# Refining a minibinder against a DUF192 domain-containing protein

Target, a DUF192 domain-containing protein from Comamonadaceae: MHRIDAQVAADPVQRELGLMYRRYMPKNEGMLFVFERPTIQCFWMRNTVLPLTVAFVAEDGTIVQFADMEPLSNRSHCSRVAVRYVLEMHQGWFAQRGIREGMRIHGGPFDP

Starting binder, 64 residues: MEEFPFSPYNEEQKKRALKNLKEISEYGKENLDKEDYEYLMSILKELIEKGLFYSLRLEIPIPQ

Predicted starting complex, target first:
């Protein structure tokens, strides 16, 4: 099992801040963004210097899409389908571990 | 569906979080215009006042 310690961003103020201005994050730490309902989610790297990969995650924990995001870019990376969860990790974290679209995340909201 | 197994930050996590917030405020003071800095500080204040420091353990199976 690959383990993740996810900071929770469920409140709008938590989601607004995200990982902006952060200069350090432990290797296996990330942030799970939680939205009230599934929608097309758009993420960017405004004021964000850590290179990140986002995983857009379905309600059952299935990773439906990845996007590698460039530090400090205002370019939006939007999910192709409505999702309720987005997980940000250090860029390359998933690829280095062979984690691909279609694999499932367990724990938290994904455990019935 | 609103109930997740959230874990409040432990003391080490809280210390790191507060250090991160301090660094964020110092960067903002030096680098943001007044309006953006005030907005940033309002966000940080709300995070602290609401105690919005929670974490989750997530797991992904190792591919075979």

The site had two main parts. The binder's two helices lay against the target from Asp11 to Arg23, while its strand and tail ran along target His2 to Val8 and the segment around Ile105. All structures and outcomes here came from computation, not measurement. Every swap was made in the binder and judged against the working design, the best sequence so far.

Round 1. I24M+L52G+I60M replaced residues that touched target Tyr21, Asp11 and Gln14, and His2, Ile99 and Ile105, respectively. Predicted affinity decreased, and the starting design was kept. The variant could not be placed reliably on the target, so no single swap or lost contact could be blamed.

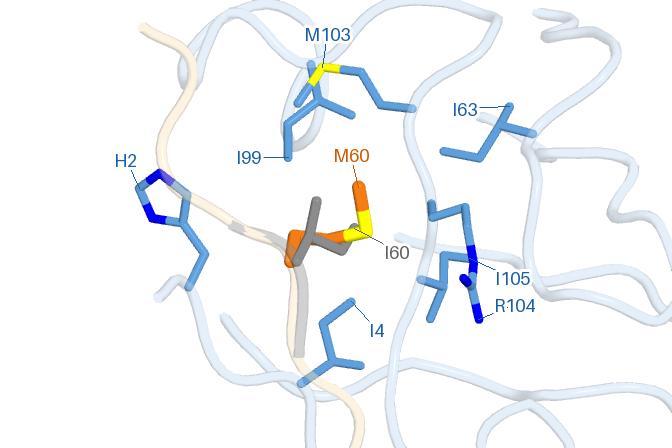
I60M near target His2, Ile99 and Ile105, with the old side chain gray, the new one orange and target residues blue. These views use one predicted model apiece and draw its polar contacts as dashes; the text goes by what most predictions agree on, which may be fewer bonds.

Round 2. I43M+L47I+E59G changed the second helix and the strand. Binder Ile43 had touched target Glu16, and Leu47 target Val13 and Gln14; Glu59 had touched target Met1, formed a salt bridge with Arg3 and bonded to the His106 backbone. The variant was expected to surpass the start in binding and became the working design. Met43 spanned target Val13, Glu16 and Leu17, Ile47 retained Val13, and Gly59 kept only the backbone bond. Flexible methionine may have covered the target helix better, though its contribution was not isolated.

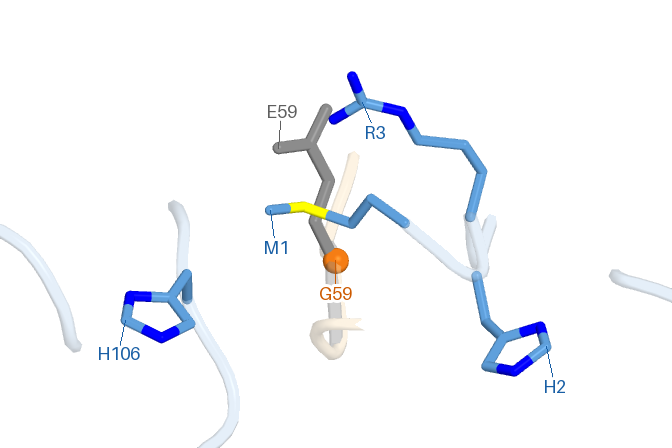
E59G beside target Met1, Arg3 and His106.

Round 3. G59Q added a side chain where glycine had bonded to target His106 through the backbone. In the model, the binder held the target about as firmly, and Gly59 stayed. Glutamine kept the bond and leaned on target Met1 and His106, suggesting that the backbone mattered more here than the side chain.

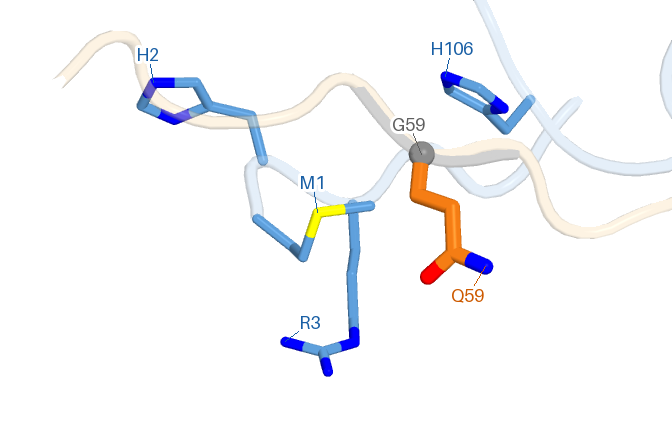
G59Q beside target Met1, Arg3 and His106.

Round 4. Y27L+L52S replaced a first-helix tyrosine resting on target Tyr21 and a loop leucine against target Asp11 and Gln14. For predicted binding, the pair was very harmful and was dropped. Leu27 touched target Arg23 instead, while Ser52 hydrogen-bonded to target Asp11 and kept the backbone bond to Gln14. Binder Leu32 also lost target Tyr21, so a new polar bond apparently could not repay the lost packing.

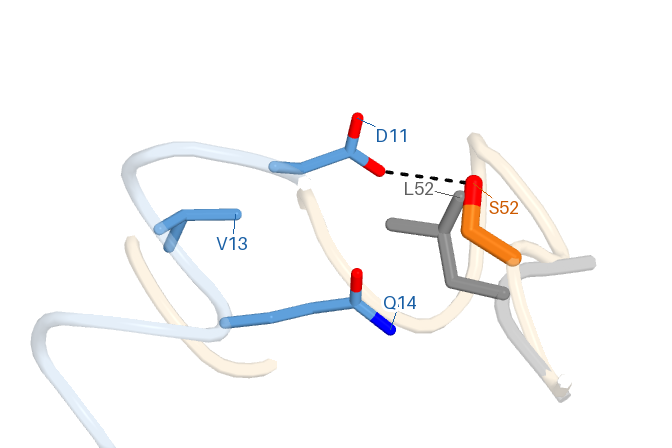
L52S among target Asp11, Val13 and Gln14.

Round 5. L40M+I62G altered a second-helix contact with target Tyr21 and a tail contact with target Met1 and His2. The computed verdict was greatly reduced binding, and neither swap was kept. No dependable complex emerged to show why.

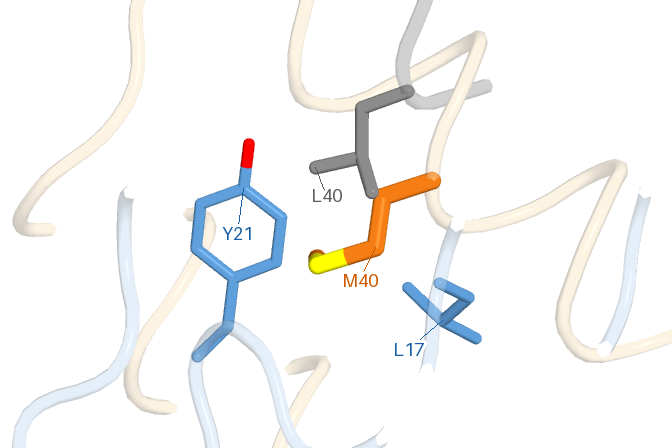
L40M near target Leu17 and Tyr21.

Round 6. I24L+Y27M changed two first-helix residues that both touched target Tyr21, with binder Ile24 also reaching target Arg22. The pair was a large loss for predicted binding and was discarded. Its placement was uncertain, but since both replacements were hydrophobic, this patch may have required particular shapes as well as nonpolar surface.

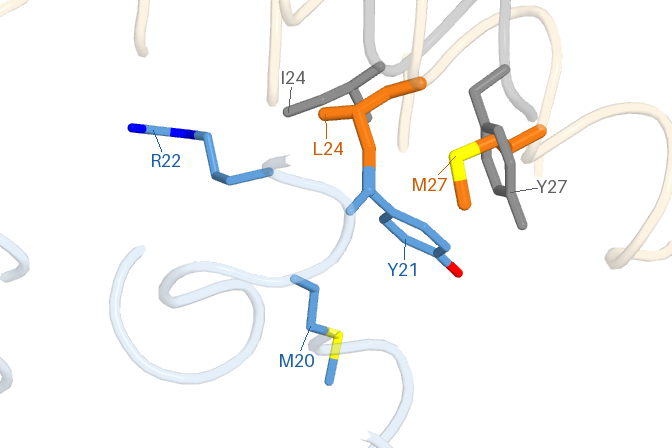
I24L+Y27M around target Met20, Tyr21 and Arg22.

Round 7. P61F replaced a tail proline lying against target Met1 and His106. Predicted affinity was roughly maintained, and proline stayed. Phenylalanine met the same partners while binder Ile62 lost target Met1, so the larger ring seemed to add little.

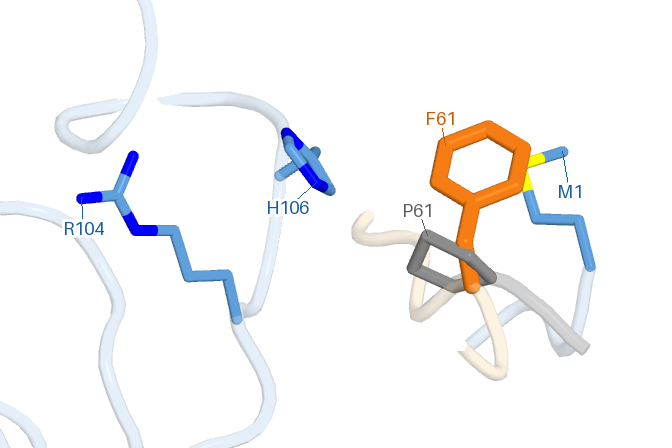
P61F beside target Met1, Arg104 and His106.

Round 8. L40K+I62L revisited the residues touching target Tyr21 and target Met1 and His2. The variant was expected to fall far short of the working design in binding and was set aside. No trustworthy arrangement was found. Putting a charge into the packing around target Tyr21 was a plausible cost, though inseparable from the tail swap.

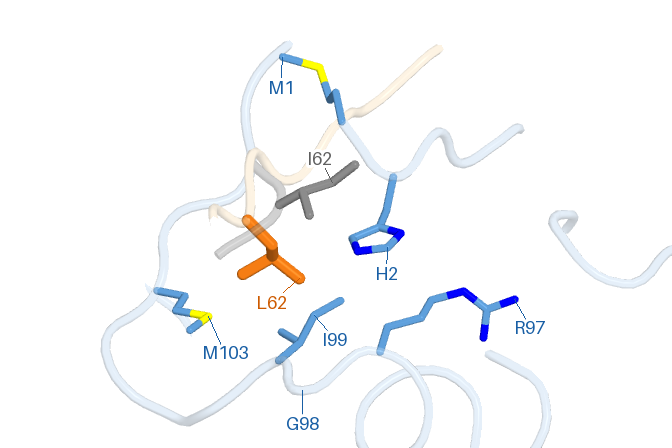
I62L near target Met1, His2 and Met103.

Round 9. I60T+I62K made two tail residues polar. Binder Ile60 had bonded to the target His2 backbone and touched Phe94, Ile99 and Ile105; Ile62 had touched target Met1 and His2. The binder was predicted to hold the target far less firmly, and both isoleucines stayed. Without a reliable complex, the cause remained open.

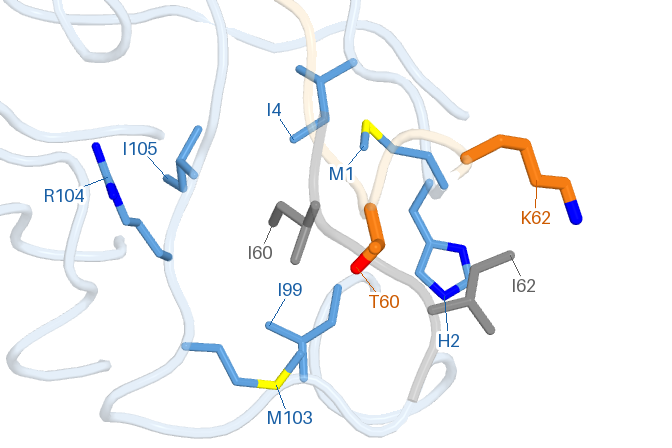
I60T+I62K, overlaid on the working design's pose, near target His2, Ile99 and Ile105.

Round 10. S55L enlarged a strand residue that only grazed target Ala6 and Val8. The swap was harmful to predicted binding and was not kept. Leucine met target Asp5 and Ala6, while binder Phe6 lost target Val34. A purely nonpolar side chain may have been a poor neighbor for the charged aspartate.

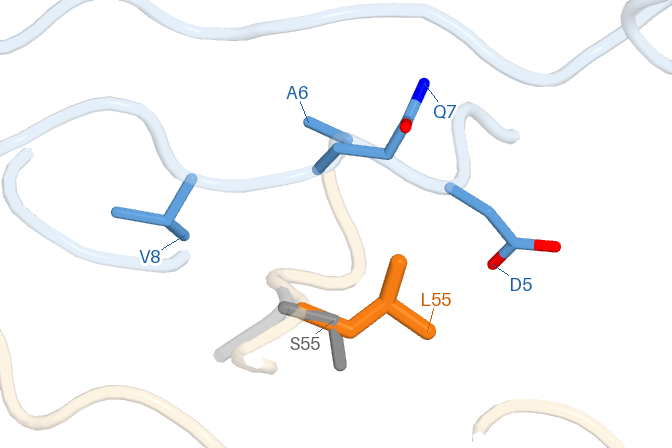
S55L along target Asp5, Ala6, Gln7 and Val8.

Round 11. K50G+L52M+L58D replaced a lysine salt-bridged to target Asp11, the leucine against target Asp11 and Gln14, and a strand leucine that bonded to target Ile4 and touched Ile105, Gly107 and Phe110. The verdict was sharply reduced predicted binding, leaving the working design unchanged. New contacts could not be assigned with confidence. Losing the salt bridge and putting a carboxylate in a hydrophobic pocket could both have contributed.

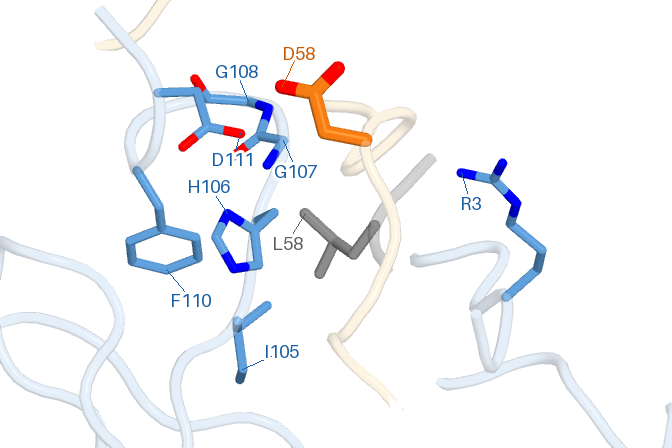
L58D, overlaid on the working design's pose, near target Ile105, Gly107 and Phe110.

Round 12. L58Y changed only the leucine against target Ile105, Gly107 and Phe110. It was a loss for modelled binding, so leucine stayed. Tyrosine kept the backbone bond to target Ile4 but packed against Gly107 alone, and binder Leu56, Ile60 and Ile62 also shed contacts. The bulky, polar-tipped ring probably fitted the pocket poorly.

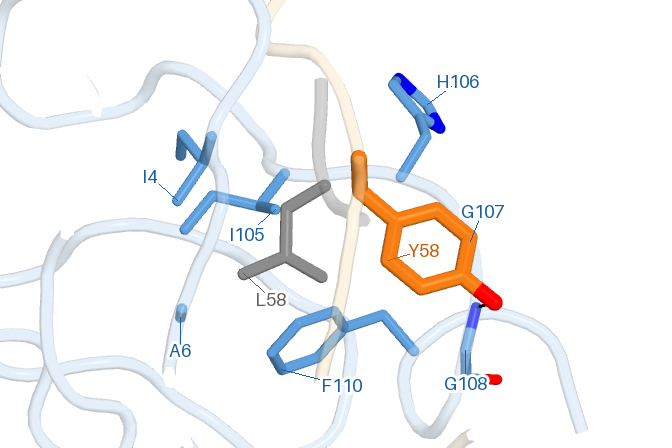
L58Y among target Ile4, Ile105, Gly107 and Phe110.

Round 13. L32V shortened a residue in the loop between the helices that touched target Tyr21. Predicted affinity decreased steeply, and the swap was rejected. The complex was too uncertain to interpret, but valine, shorter and branched nearer the backbone, may have failed to reach the ring or disturbed the loop.

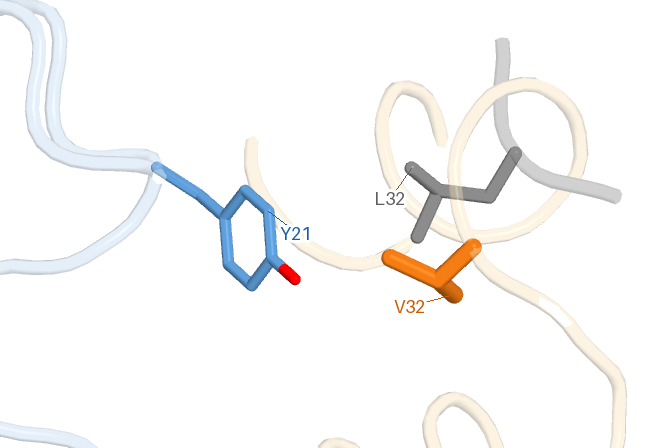
L32V beside target Tyr21.

Round 14. Q13D+S55Y changed a first-helix glutamine with no lasting target contact and the serine that skimmed target Ala6 and Val8. The variant was expected to bind better than the working design and replaced it. Tyr55 lay across target Ala6, Gln7 and Glu29, and binder Arg16 gained a salt bridge to target Asp5. A broad ring with a hydroxyl may have suited this partly polar surface better than leucine had. Asp13 made no steady contact, although an indirect contribution remained possible.

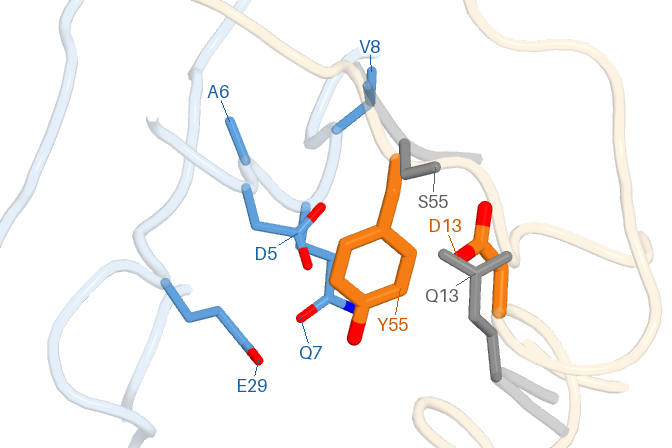
Q13D+S55Y, with target Asp5, Ala6, Gln7 and Glu29.

Round 15. E46L+Y55L+L58F replaced a glutamate on target Val13 and near the like-charged Asp11, the tyrosine on target Ala6, Gln7 and Glu29, and the leucine on target Ala6, Ile105 and Gly107. The modelled binder held the target less firmly and was dropped. Leu46 kept target Val13, Leu55 lost target Glu29, and Phe58 added packing with target Ile4, Leu32 and Leu87. Leucine at 55 or a ring at 58, each unfavorable earlier, may have outweighed any relief of repulsion.

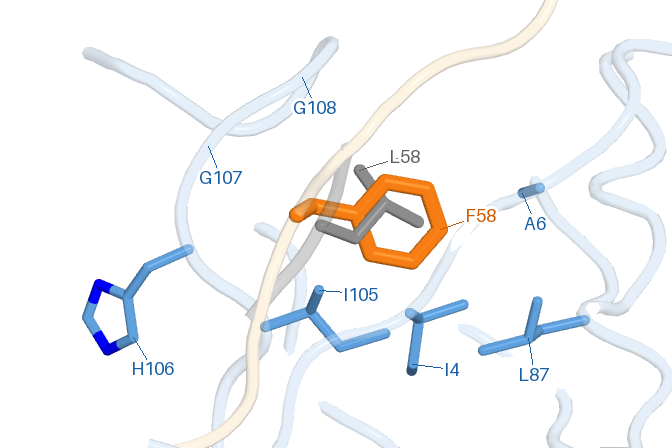
L58F among target Ile4, Ala6, Leu87 and Ile105.

Round 16. E2D+L58M+I60V altered a glutamate that brushed target Glu36, the leucine on target Ala6, Ile105 and Gly107, and the isoleucine on target Ile4, Phe94, Ile99 and Ile105. For predicted binding, the set was essentially inconsequential and was not adopted. Asp2 had no steady partner, Met58 reached target residues including Leu32, Leu87 and Phe110, and Val60 lost target Ile4 and Phe94. Each swap may have been tolerated, or gains and losses may have cancelled.

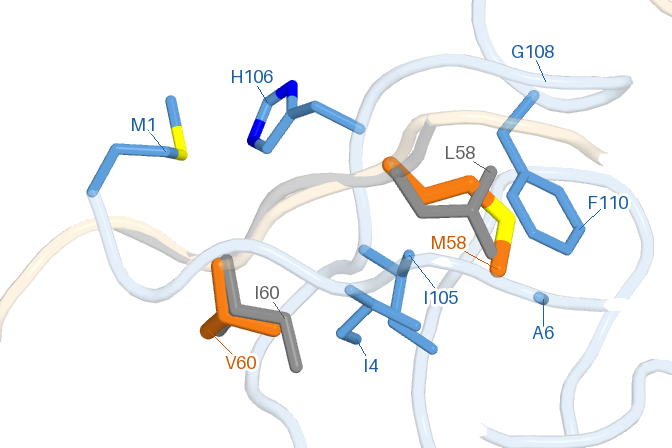
L58M+I60V near target Ile4, Ile105 and Phe110.

Round 17. I62P replaced the tail residue against target Met1 and His2. The computed verdict was about unchanged binding, and isoleucine stayed. Proline made only glancing contact with target Met1, His2 and Met103, suggesting that packing here was dispensable and that the partner swaps mattered more in rounds 5, 8 and 9.

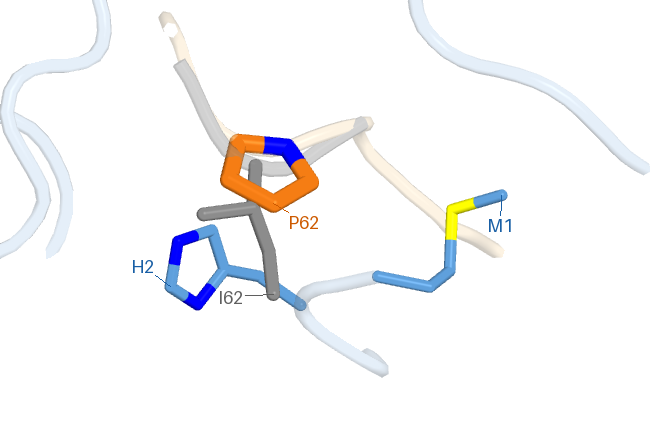
I62P beside target Met1 and His2.

Round 18. I60R put a long, charged side chain where isoleucine had touched target Ile4, Phe94, Ile99 and Ile105. It was a gain for predicted binding and was carried forward. Arg60 kept the backbone bond to target His2, packed against that residue and hydrogen-bonded to the backbone of target Arg97. Binder Pro61 now lay against target Ile63, Ile99 and Ile105. Arginine's reach probably supplied a polar anchor while proline covered the hydrophobic patch.

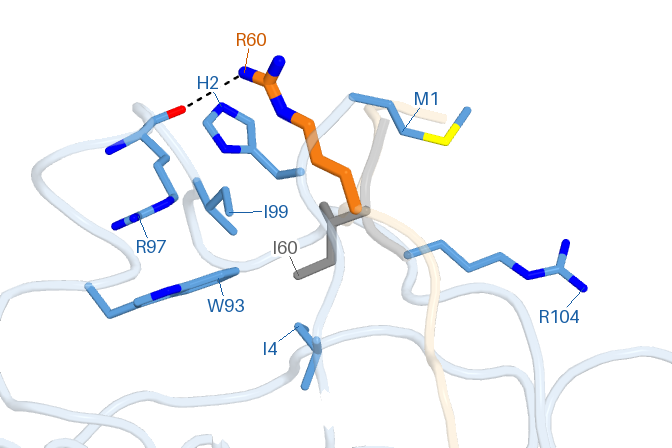
I60R near target His2, Arg97 and Ile99.

The best design carried Q13D+I43M+L47I+S55Y+E59G+I60R. Its interface was modelled with confidence, and it was predicted to bind far better than the start.

Final binder: MEEFPFSPYNEEDKKRALKNLKEISEYGKENLDKEDYEYLMSMLKEIIEKGLFYYLRLGRPIPQ

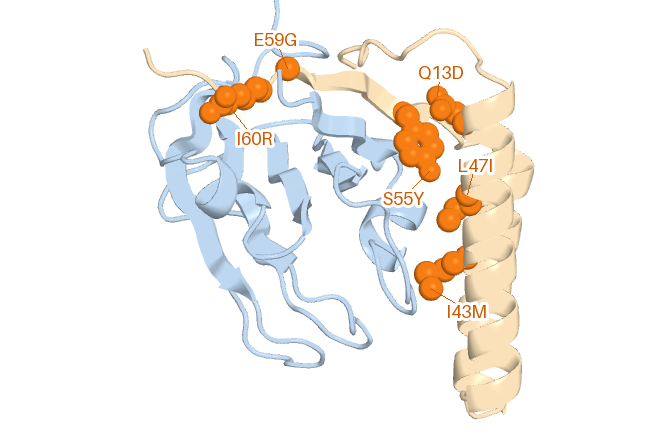
The whole final complex, with the target pale blue, the binder pale orange and side chains that differ from the start as orange spheres.

On the helical side, the predictions favored keeping binder Ile24, Tyr27, Leu32 and Leu40 around target Tyr21. Every variant that altered this cluster fared worse, even with conservative swaps, although only Leu32 was tested alone. Nearby, the favored design covered the target helix with hydrophobic Met43 and Ile47, paired Lys50 with target Asp11, and kept Leu52 against target Gln14.

Along the strand and tail, the predictions favored backbone pairing supported by tyrosine at binder position 55, leucine or possibly methionine at 58, and arginine at 60 to reach the target backbone. Positions 59, 61 and 62 tolerated the single swaps tried. The choices to avoid were valine at 32, leucine at 55 and tyrosine at 58, and, less certainly, phenylalanine at 58 or a charge at 40 or 58.